Tuning a minibinder against an ArsR-type helix-turn-helix protein

An exposed leucine, set among lysines and arginines, marks the binding site on this target, an HTH arsR-type domain-containing protein. The site spans the helix carrying that leucine and the strands beside it. All structures and outcomes here come from computation, not from measurement.

Target sequence: MSERADPADAAEPDDPTADPAGDPEADAVAVAVSRTHERTPGARELAAAAEVFALLSDPTRLHLLWLLTRGEADVSALTEACGAARPAVSQHLAKLRLGGLVQSRKDGRRVVYAMPDGHLKRLVVEAISRADHVVSGEPWHD

Starting minibinder, 66 residues: SWMTFPEMYQDDLERGGPEDIEMVEAQLSGLSDDELERVIRDAAAKGYPKAAAFAERFLARQRAAQ

The predicted pose of the binder on its target:
């Protein structure tokens, strides 16, 4: 029993009614009307997304995030799995937590880390999947 | 039950033994001046004064070592 089929949401006519005559309200309307079927990201959204990629650009931080796609873990488990020194793992986790890419809680005397949402999980998985394809030389799975 | 970054520090500083405090110091030592300033502002805004004060001391030490 298929719950959902929204067949026509993919249609996205761009119909810009832009009027660049310097009217602030007309400019705001023109920008909104000129959007595609998905909203054009604003400057704050682009900056926030860029910060995510800056944090992911370190191979150790990326490895830690990938391990967390598999489930929550404490510092000892992450240290053992990634092979970096424990102080370095702690420092990377601090950067990730400050950037909002991991969350943490106490479980007794252990600090347990997890990913905050499914968007980040999918992003990390896709990045590793693409890298594995490039390294292995396997054809893309379209 | 998920704790914010300054909340974890506050809890560690209030209740933690030497190993917990050492962990906090290790995490702070990996942060830049700008990152420590963000921690301080976040801790102050969220009402975690021990976390804010501890991070302030780290920032002062880090600047003195530069």
């Amino acid at each position: 029993m298929s719950e959902r089929a929204d067949p026509a949401d993919a249609a996205e006519p761009d119909d810009p009614t832009a009027d660049p005559a310097g009217d602030p309200e007309a400019d705001a309307v023109a920008v909104a009307v000129s959007r595609t079927h998905e909203r054009t990201p604003g400057a704050r959204e682009l900056a926030a997304a860029a910060e995510v990629f800056a944090l992911l650009s370190d191979p150790t931080r990326l490895h830690l995030l990938w391990l967390l796609t598999r489930g929550e873990a404490d510092v000892s488990a992450l240290t053992e799995a990634c092979g970096a020194a424990r102080p370095a793992v702690s420092q990377h986790l601090a950067k990730l937590r400050l950037g909002g890419l991991v969350q943490s809680r106490k479980d007794g005397r252990r600090v347990v880390y997890a990913m905050p949402d499914g968007h980040l999980k999918r992003l990390v998985v896709e990045a590793i999947s693409r890298a594995d394809h490039v390294v292995s030389g396997e054809p893309w799975h379209d | 039950s998920w704790m914010t970054f300054p909340e974890m520090y506050q809890d560690d500083l209030e209740r933690g033994g030497p190993e917990d405090i050492e962990m906090v110091e290790a995490q702070l030592s990996g942060l830049s001046d700008d990152e420590l300033e963000r921690v301080i502002r976040d801790a102050a805004a969220k009402g975690y004064p021990k976390a804010a004060a501890f991070a302030e001391r780290f920032l002062a030490r880090q600047r003195a070592a530069q």

The leucine is target Leu98, and binder helix 3 rests against it. Binder helix 2 lies along the same target helix, while the opening loop and helix 1 meet the strands around target Ser104 and Lys106. Each step makes one or two swaps in the reference, the best design so far, which changes only when a variant outranks it.

The first step pairs M8Y in helix 1 with M23Q in helix 2, and predicted affinity decreases. Binder Met8 lies against target Arg105, Lys106 and Val111, while Met23 has no stable partner. The variant cannot be placed reliably, so neither swap can be singled out, and the start remains the reference.

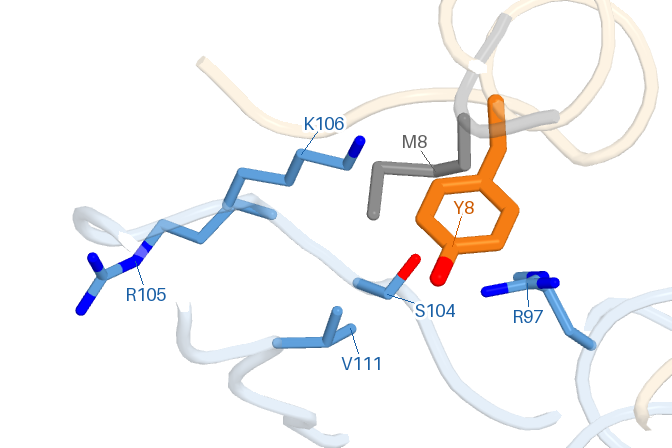
M8Y near target Arg105, Lys106 and Val111, with the old side chain gray, the new one orange and target residues blue. In every panel, a dashed line is a polar contact in that particular model; only those that persist from model to model count as bonds in the text.

With A26I in helix 2, the modelled interface improves greatly. Binder Ala26 only grazes target Gln91, whereas isoleucine nestles against Pro87 and Gln91, and a backbone hydrogen bond to Gln91 forms. The larger nonpolar group probably fills unused space, outweighing the lost contacts of binder Met8 with target Arg105 and binder Gln27 with target Tyr113. This variant becomes the reference.

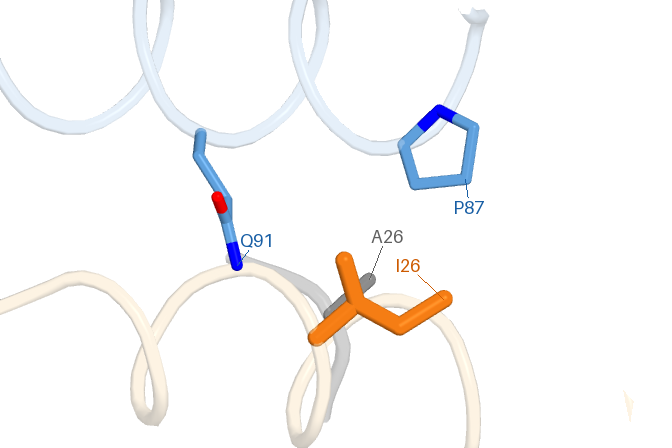
A26I beside target Pro87 and Gln91.

Next door, Q27I is strongly disfavored by the calculation. Binder Gln27 rests on target Ser90 and Ala94, and the isoleucine variant has no dependable placement. A branched, wholly nonpolar side chain may be a poor match for this partly polar patch.

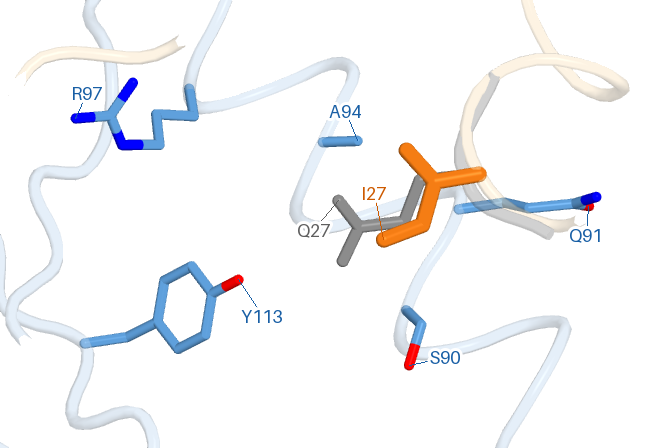
Q27I with target Ser90, Ala94, Arg97 and Tyr113.

Combining D12E in helix 1 with Q27E leaves predicted affinity about the same. Binder Glu12 preserves the salt bridge to target Lys106. Binder Glu27, shaped much like glutamine, stays on target Ser90 and Ala94 and adds a salt bridge to Arg97. The pair brings no net gain and is not kept.

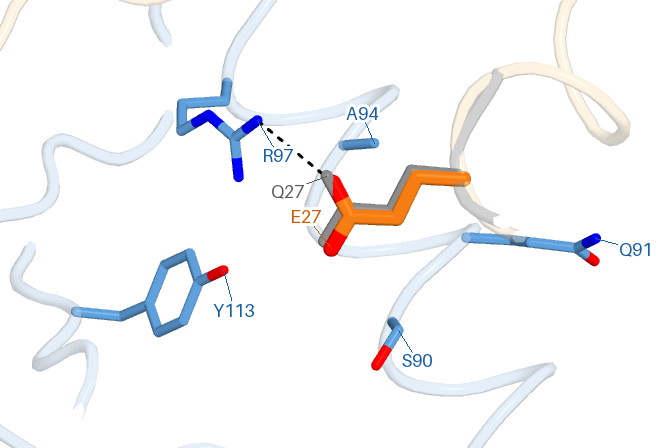
Q27E with target Ser90, Ala94 and Arg97.

At the same positions, D12L with Q27M is expected to give a much weaker binder. Binder Leu12 gives up the salt bridge to target Lys106, and Met27 keeps target Ala94 but loses Ser90. Other contacts shift both ways, and binder Ile26 loses its hydrogen bond to target Gln91. Removing polar groups from a polar interface is a plausible cause, though each swap's share is unknown.

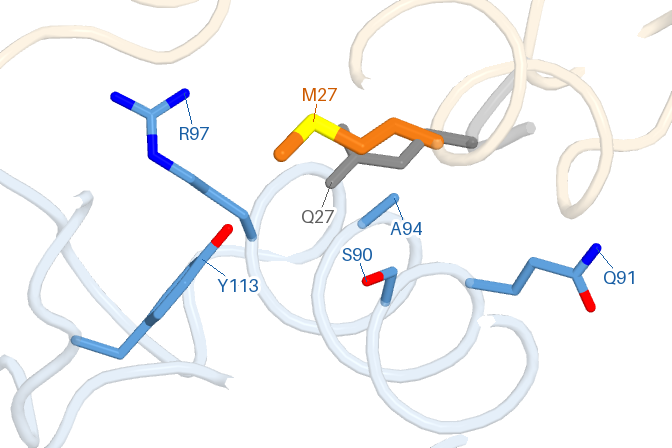
Q27M near target Ser90, Ala94 and Arg97.

V39W, in helix 3, makes the modelled interface deteriorate sharply. Valine and tryptophan both touch target Leu98, so the contacts alone do not explain the drop. The bulky ring may crowd a space that fits valine.

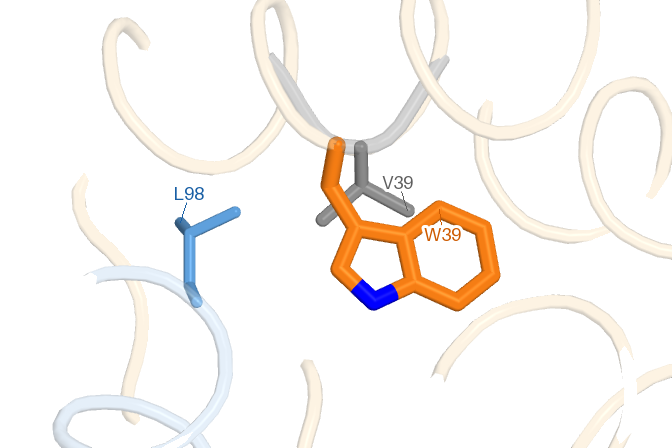
V39W against target Leu98.

Predicted affinity decreases steeply with I26K. Binder Ile26 covers target Pro87 and Gln91, but the lysine variant cannot be positioned with confidence. Taken with the alanine result, this suggests a need for nonpolar bulk, which a flexible, charged side chain supplies poorly.

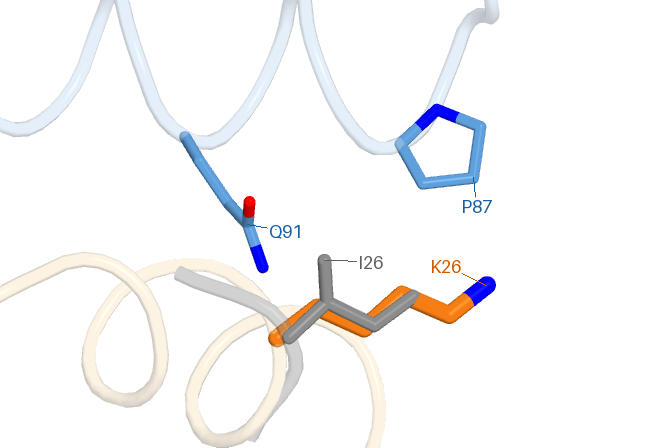
I26K beside target Pro87 and Gln91.

The helix 3 swap R38P is heavily disfavored by the calculation. Binder Arg38 forms a salt bridge with target Glu51, leans on Leu98 and hydrogen-bonds to that leucine's backbone. Proline does none of this and, lacking a backbone NH, may also distort the helix. New contacts from binder Gln27 and Leu31 do not compensate.

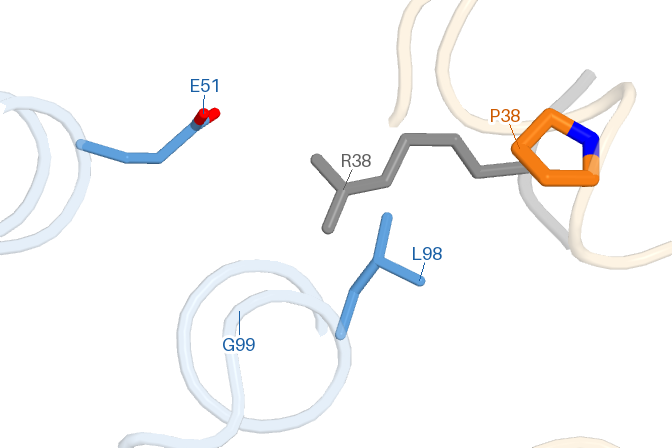
R38P with target Glu51, Leu98 and Gly99.

E19S, in helix 2, is expected to make a weaker binder. Binder Glu19 only brushes target Arg109, and serine has no lasting contact, although binder Met8 regains target Arg105. Such small changes explain little, but the lost negative charge may have offered longer-range attraction to this basic surface.

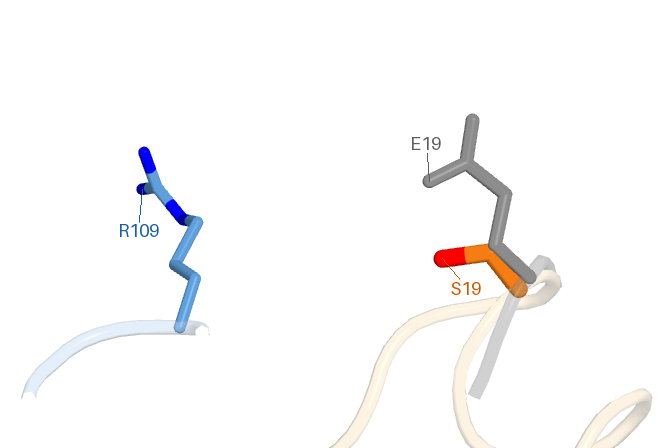
E19S near target Arg109.

One helical turn along, M23E increases predicted affinity. Binder Met23 hardly reaches target Ser90, whereas glutamate hydrogen-bonds to it. A carboxylate is a good acceptor for a serine hydroxyl, and its charge may also suit nearby target Arg86. The reference now carries A26I and M23E.

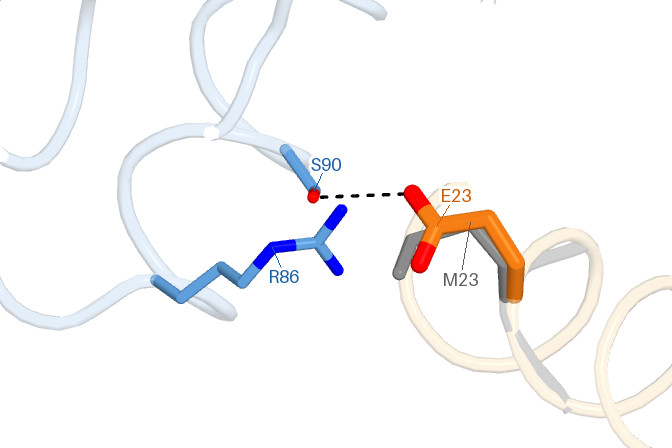
M23E with target Arg86 and Ser90.

With M3E in the opening loop, the modelled interface deteriorates. Either residue makes the same backbone-to-backbone hydrogen bond with target Ser104, so the cause is not evident locally. Farther off, binder Ile26 loses its hydrogen bond to target Gln91 while binder Leu31 gains target Ala94 and Leu98, suggesting a shift in how the binder sits.

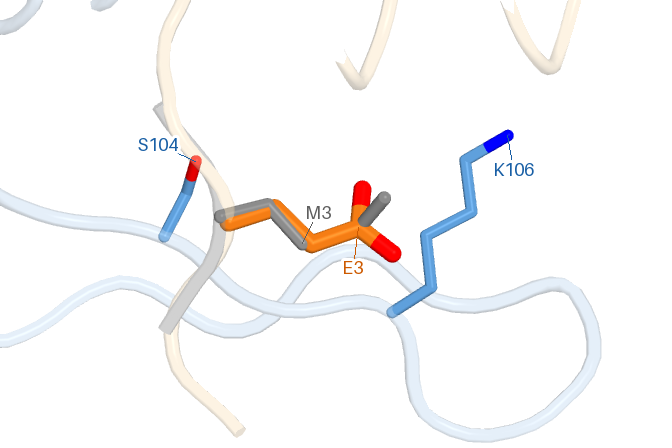
M3E beside target Ser104 and Lys106.

The calculation is indifferent to D11S in helix 1. The salt bridge from binder Asp11 to target Lys106 becomes a hydrogen bond from serine. Neighboring binder Asp12 still pairs with that lysine, which may cushion the change. The reference keeps aspartate.

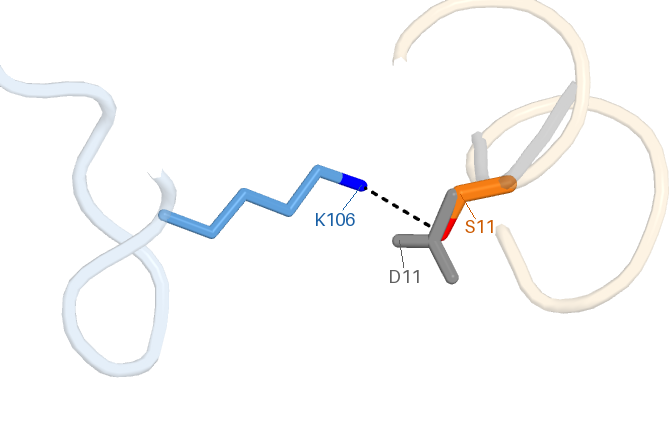
D11S facing target Lys106.

Together, M8R and E23N decrease predicted affinity. Binder Met8 lies against target Arg97, Ser104, Arg105 and Lys106. Arginine hydrogen-bonds to target Ser104 and Tyr113 and touches Val111, but brings its positive charge close to Arg97. Binder Asn23, meanwhile, drops the bond to target Ser90. Repulsion, the lost bond or both could be responsible.

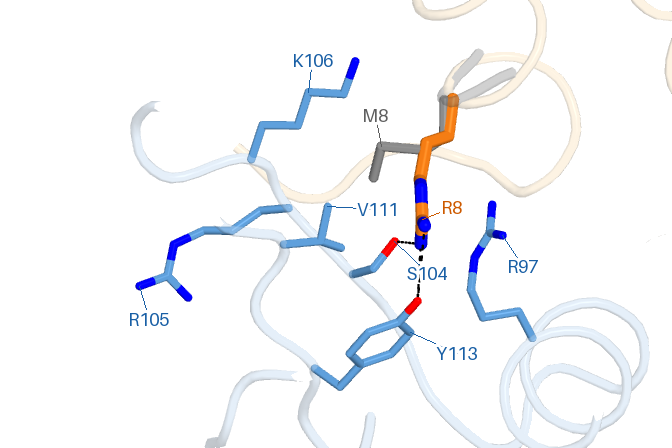
M8R among target Arg97, Ser104, Val111 and Tyr113.

W2F, in the opening loop, leaves the modelled interface about as good as before. Like tryptophan, phenylalanine lies across target Gln103, Ser104, Arg105 and Ala114, so a smaller aromatic ring seems sufficient to cover these strands. Binder Trp2 stays.

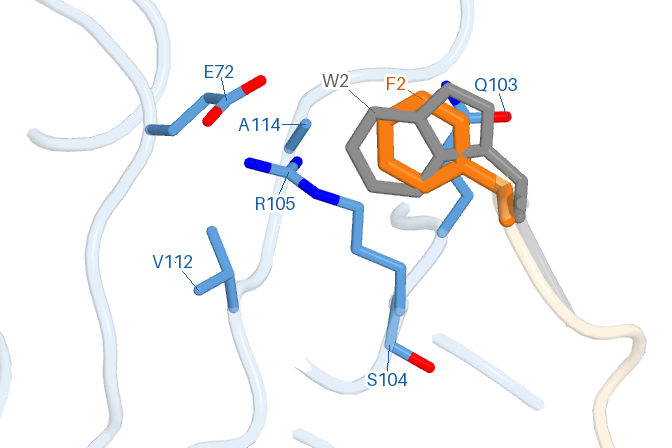
W2F over target Gln103, Ser104, Arg105 and Ala114.

After D11T, predicted affinity is essentially unchanged. Threonine loses the salt bridge to target Lys106 and finds no regular partner. As with serine, this suggests that binder Asp11 is dispensable while Asp12 is present. The swap is not carried forward.

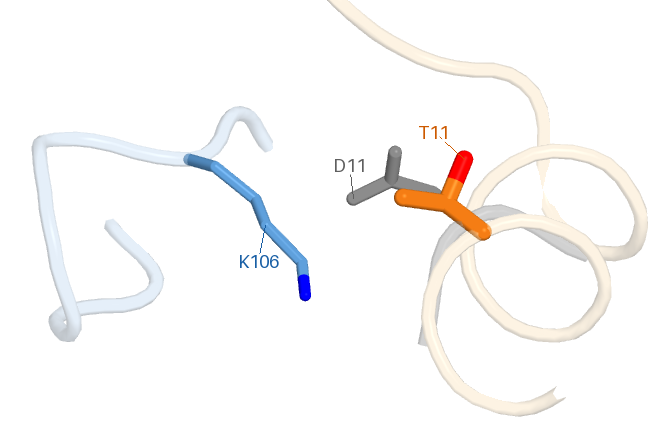
D11T facing target Lys106.

The pair M8Q and D12K is neither favored nor disfavored by the calculation. Binder Gln8 hydrogen-bonds to target Arg97 and Ser104 and touches Val111, while Lys12 forfeits the salt bridge to target Lys106. Binder Met3 and Phe5 gain contacts, and Gly30 loses a backbone hydrogen bond to target Lys95. Gains and losses may cancel, and the reference stands.

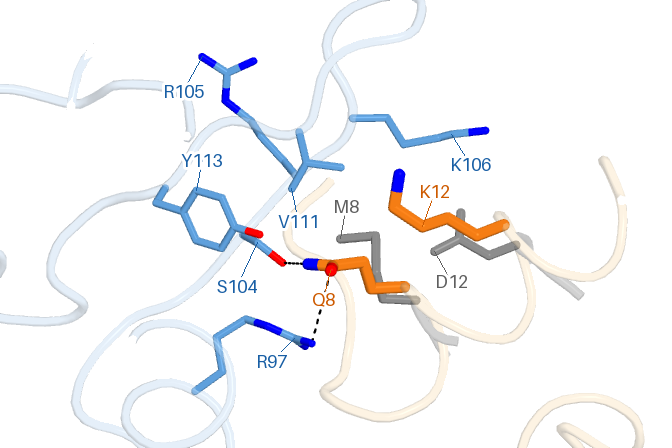
M8Q and D12K near target Arg97, Ser104, Lys106 and Val111.

With F5P in helix 1 and K46E in helix 3, the modelled interface improves. Binder Phe5 touches target Ala94, Arg97 and Leu98, whereas proline meets only Arg97, and position 46 has no persistent contact before or after. Binder Glu35 settles against target Lys95 as binder Gly30 loses its bond there. These contacts do not explain the gain. Proline may suit the start of a helix, and glutamate may complement the site's positive charge, but neither swap is tested alone. Both are kept.

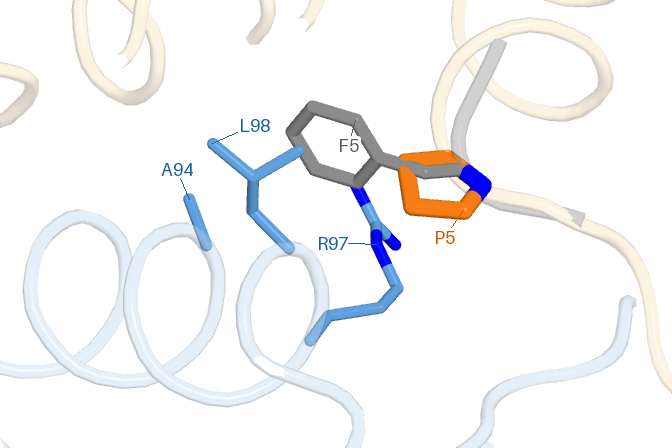
F5P beside target Ala94, Arg97 and Leu98.

The best design overall carries F5P, M23E, A26I and K46E, and is expected to be a much stronger binder than the start.

Final sequence: SWMTPPEMYQDDLERGGPEDIEEVEIQLSGLSDDELERVIRDAAAEGYPKAAAFAERFLARQRAAQ

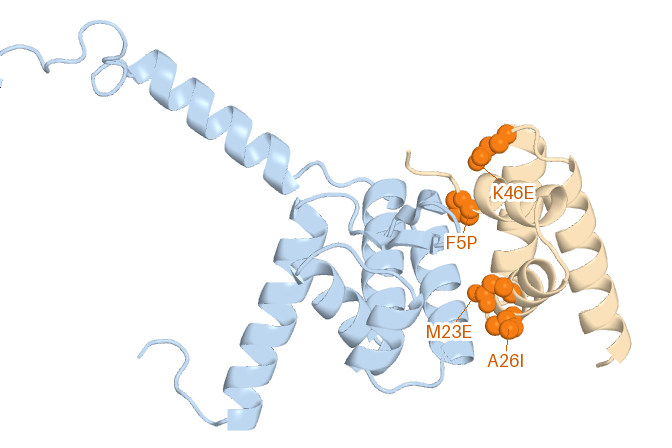
The final complex, with the target pale blue, the binder pale orange and side chains that differ from the start as orange spheres.

For this target, the predictions favor a binder whose helix 2 combines nonpolar bulk with polar neighbors: isoleucine at 26 against target Pro87 and Gln91, glutamate at 23 for target Ser90, and glutamine, or perhaps glutamate, at 27 near target Ala94 and Arg97. Around target Leu98, they favor the binder's compact Val39 and hydrogen-bonding Arg38. Along the strands, the preferred arrangement has an aromatic ring at binder position 2, methionines at 3 and 8, and acidic residues near target Lys106, although position 11 is forgiving.

The calculation argues against lysine at 26, isoleucine at 27, tryptophan at 39, proline at 38 and trading Glu19 for serine. Tyrosine or arginine at 8 also warrants caution, though each is seen only alongside another swap. Negative charge often appears to suit this basic site, but placement matters: glutamate is favored at binder position 23 and disfavored at position 3.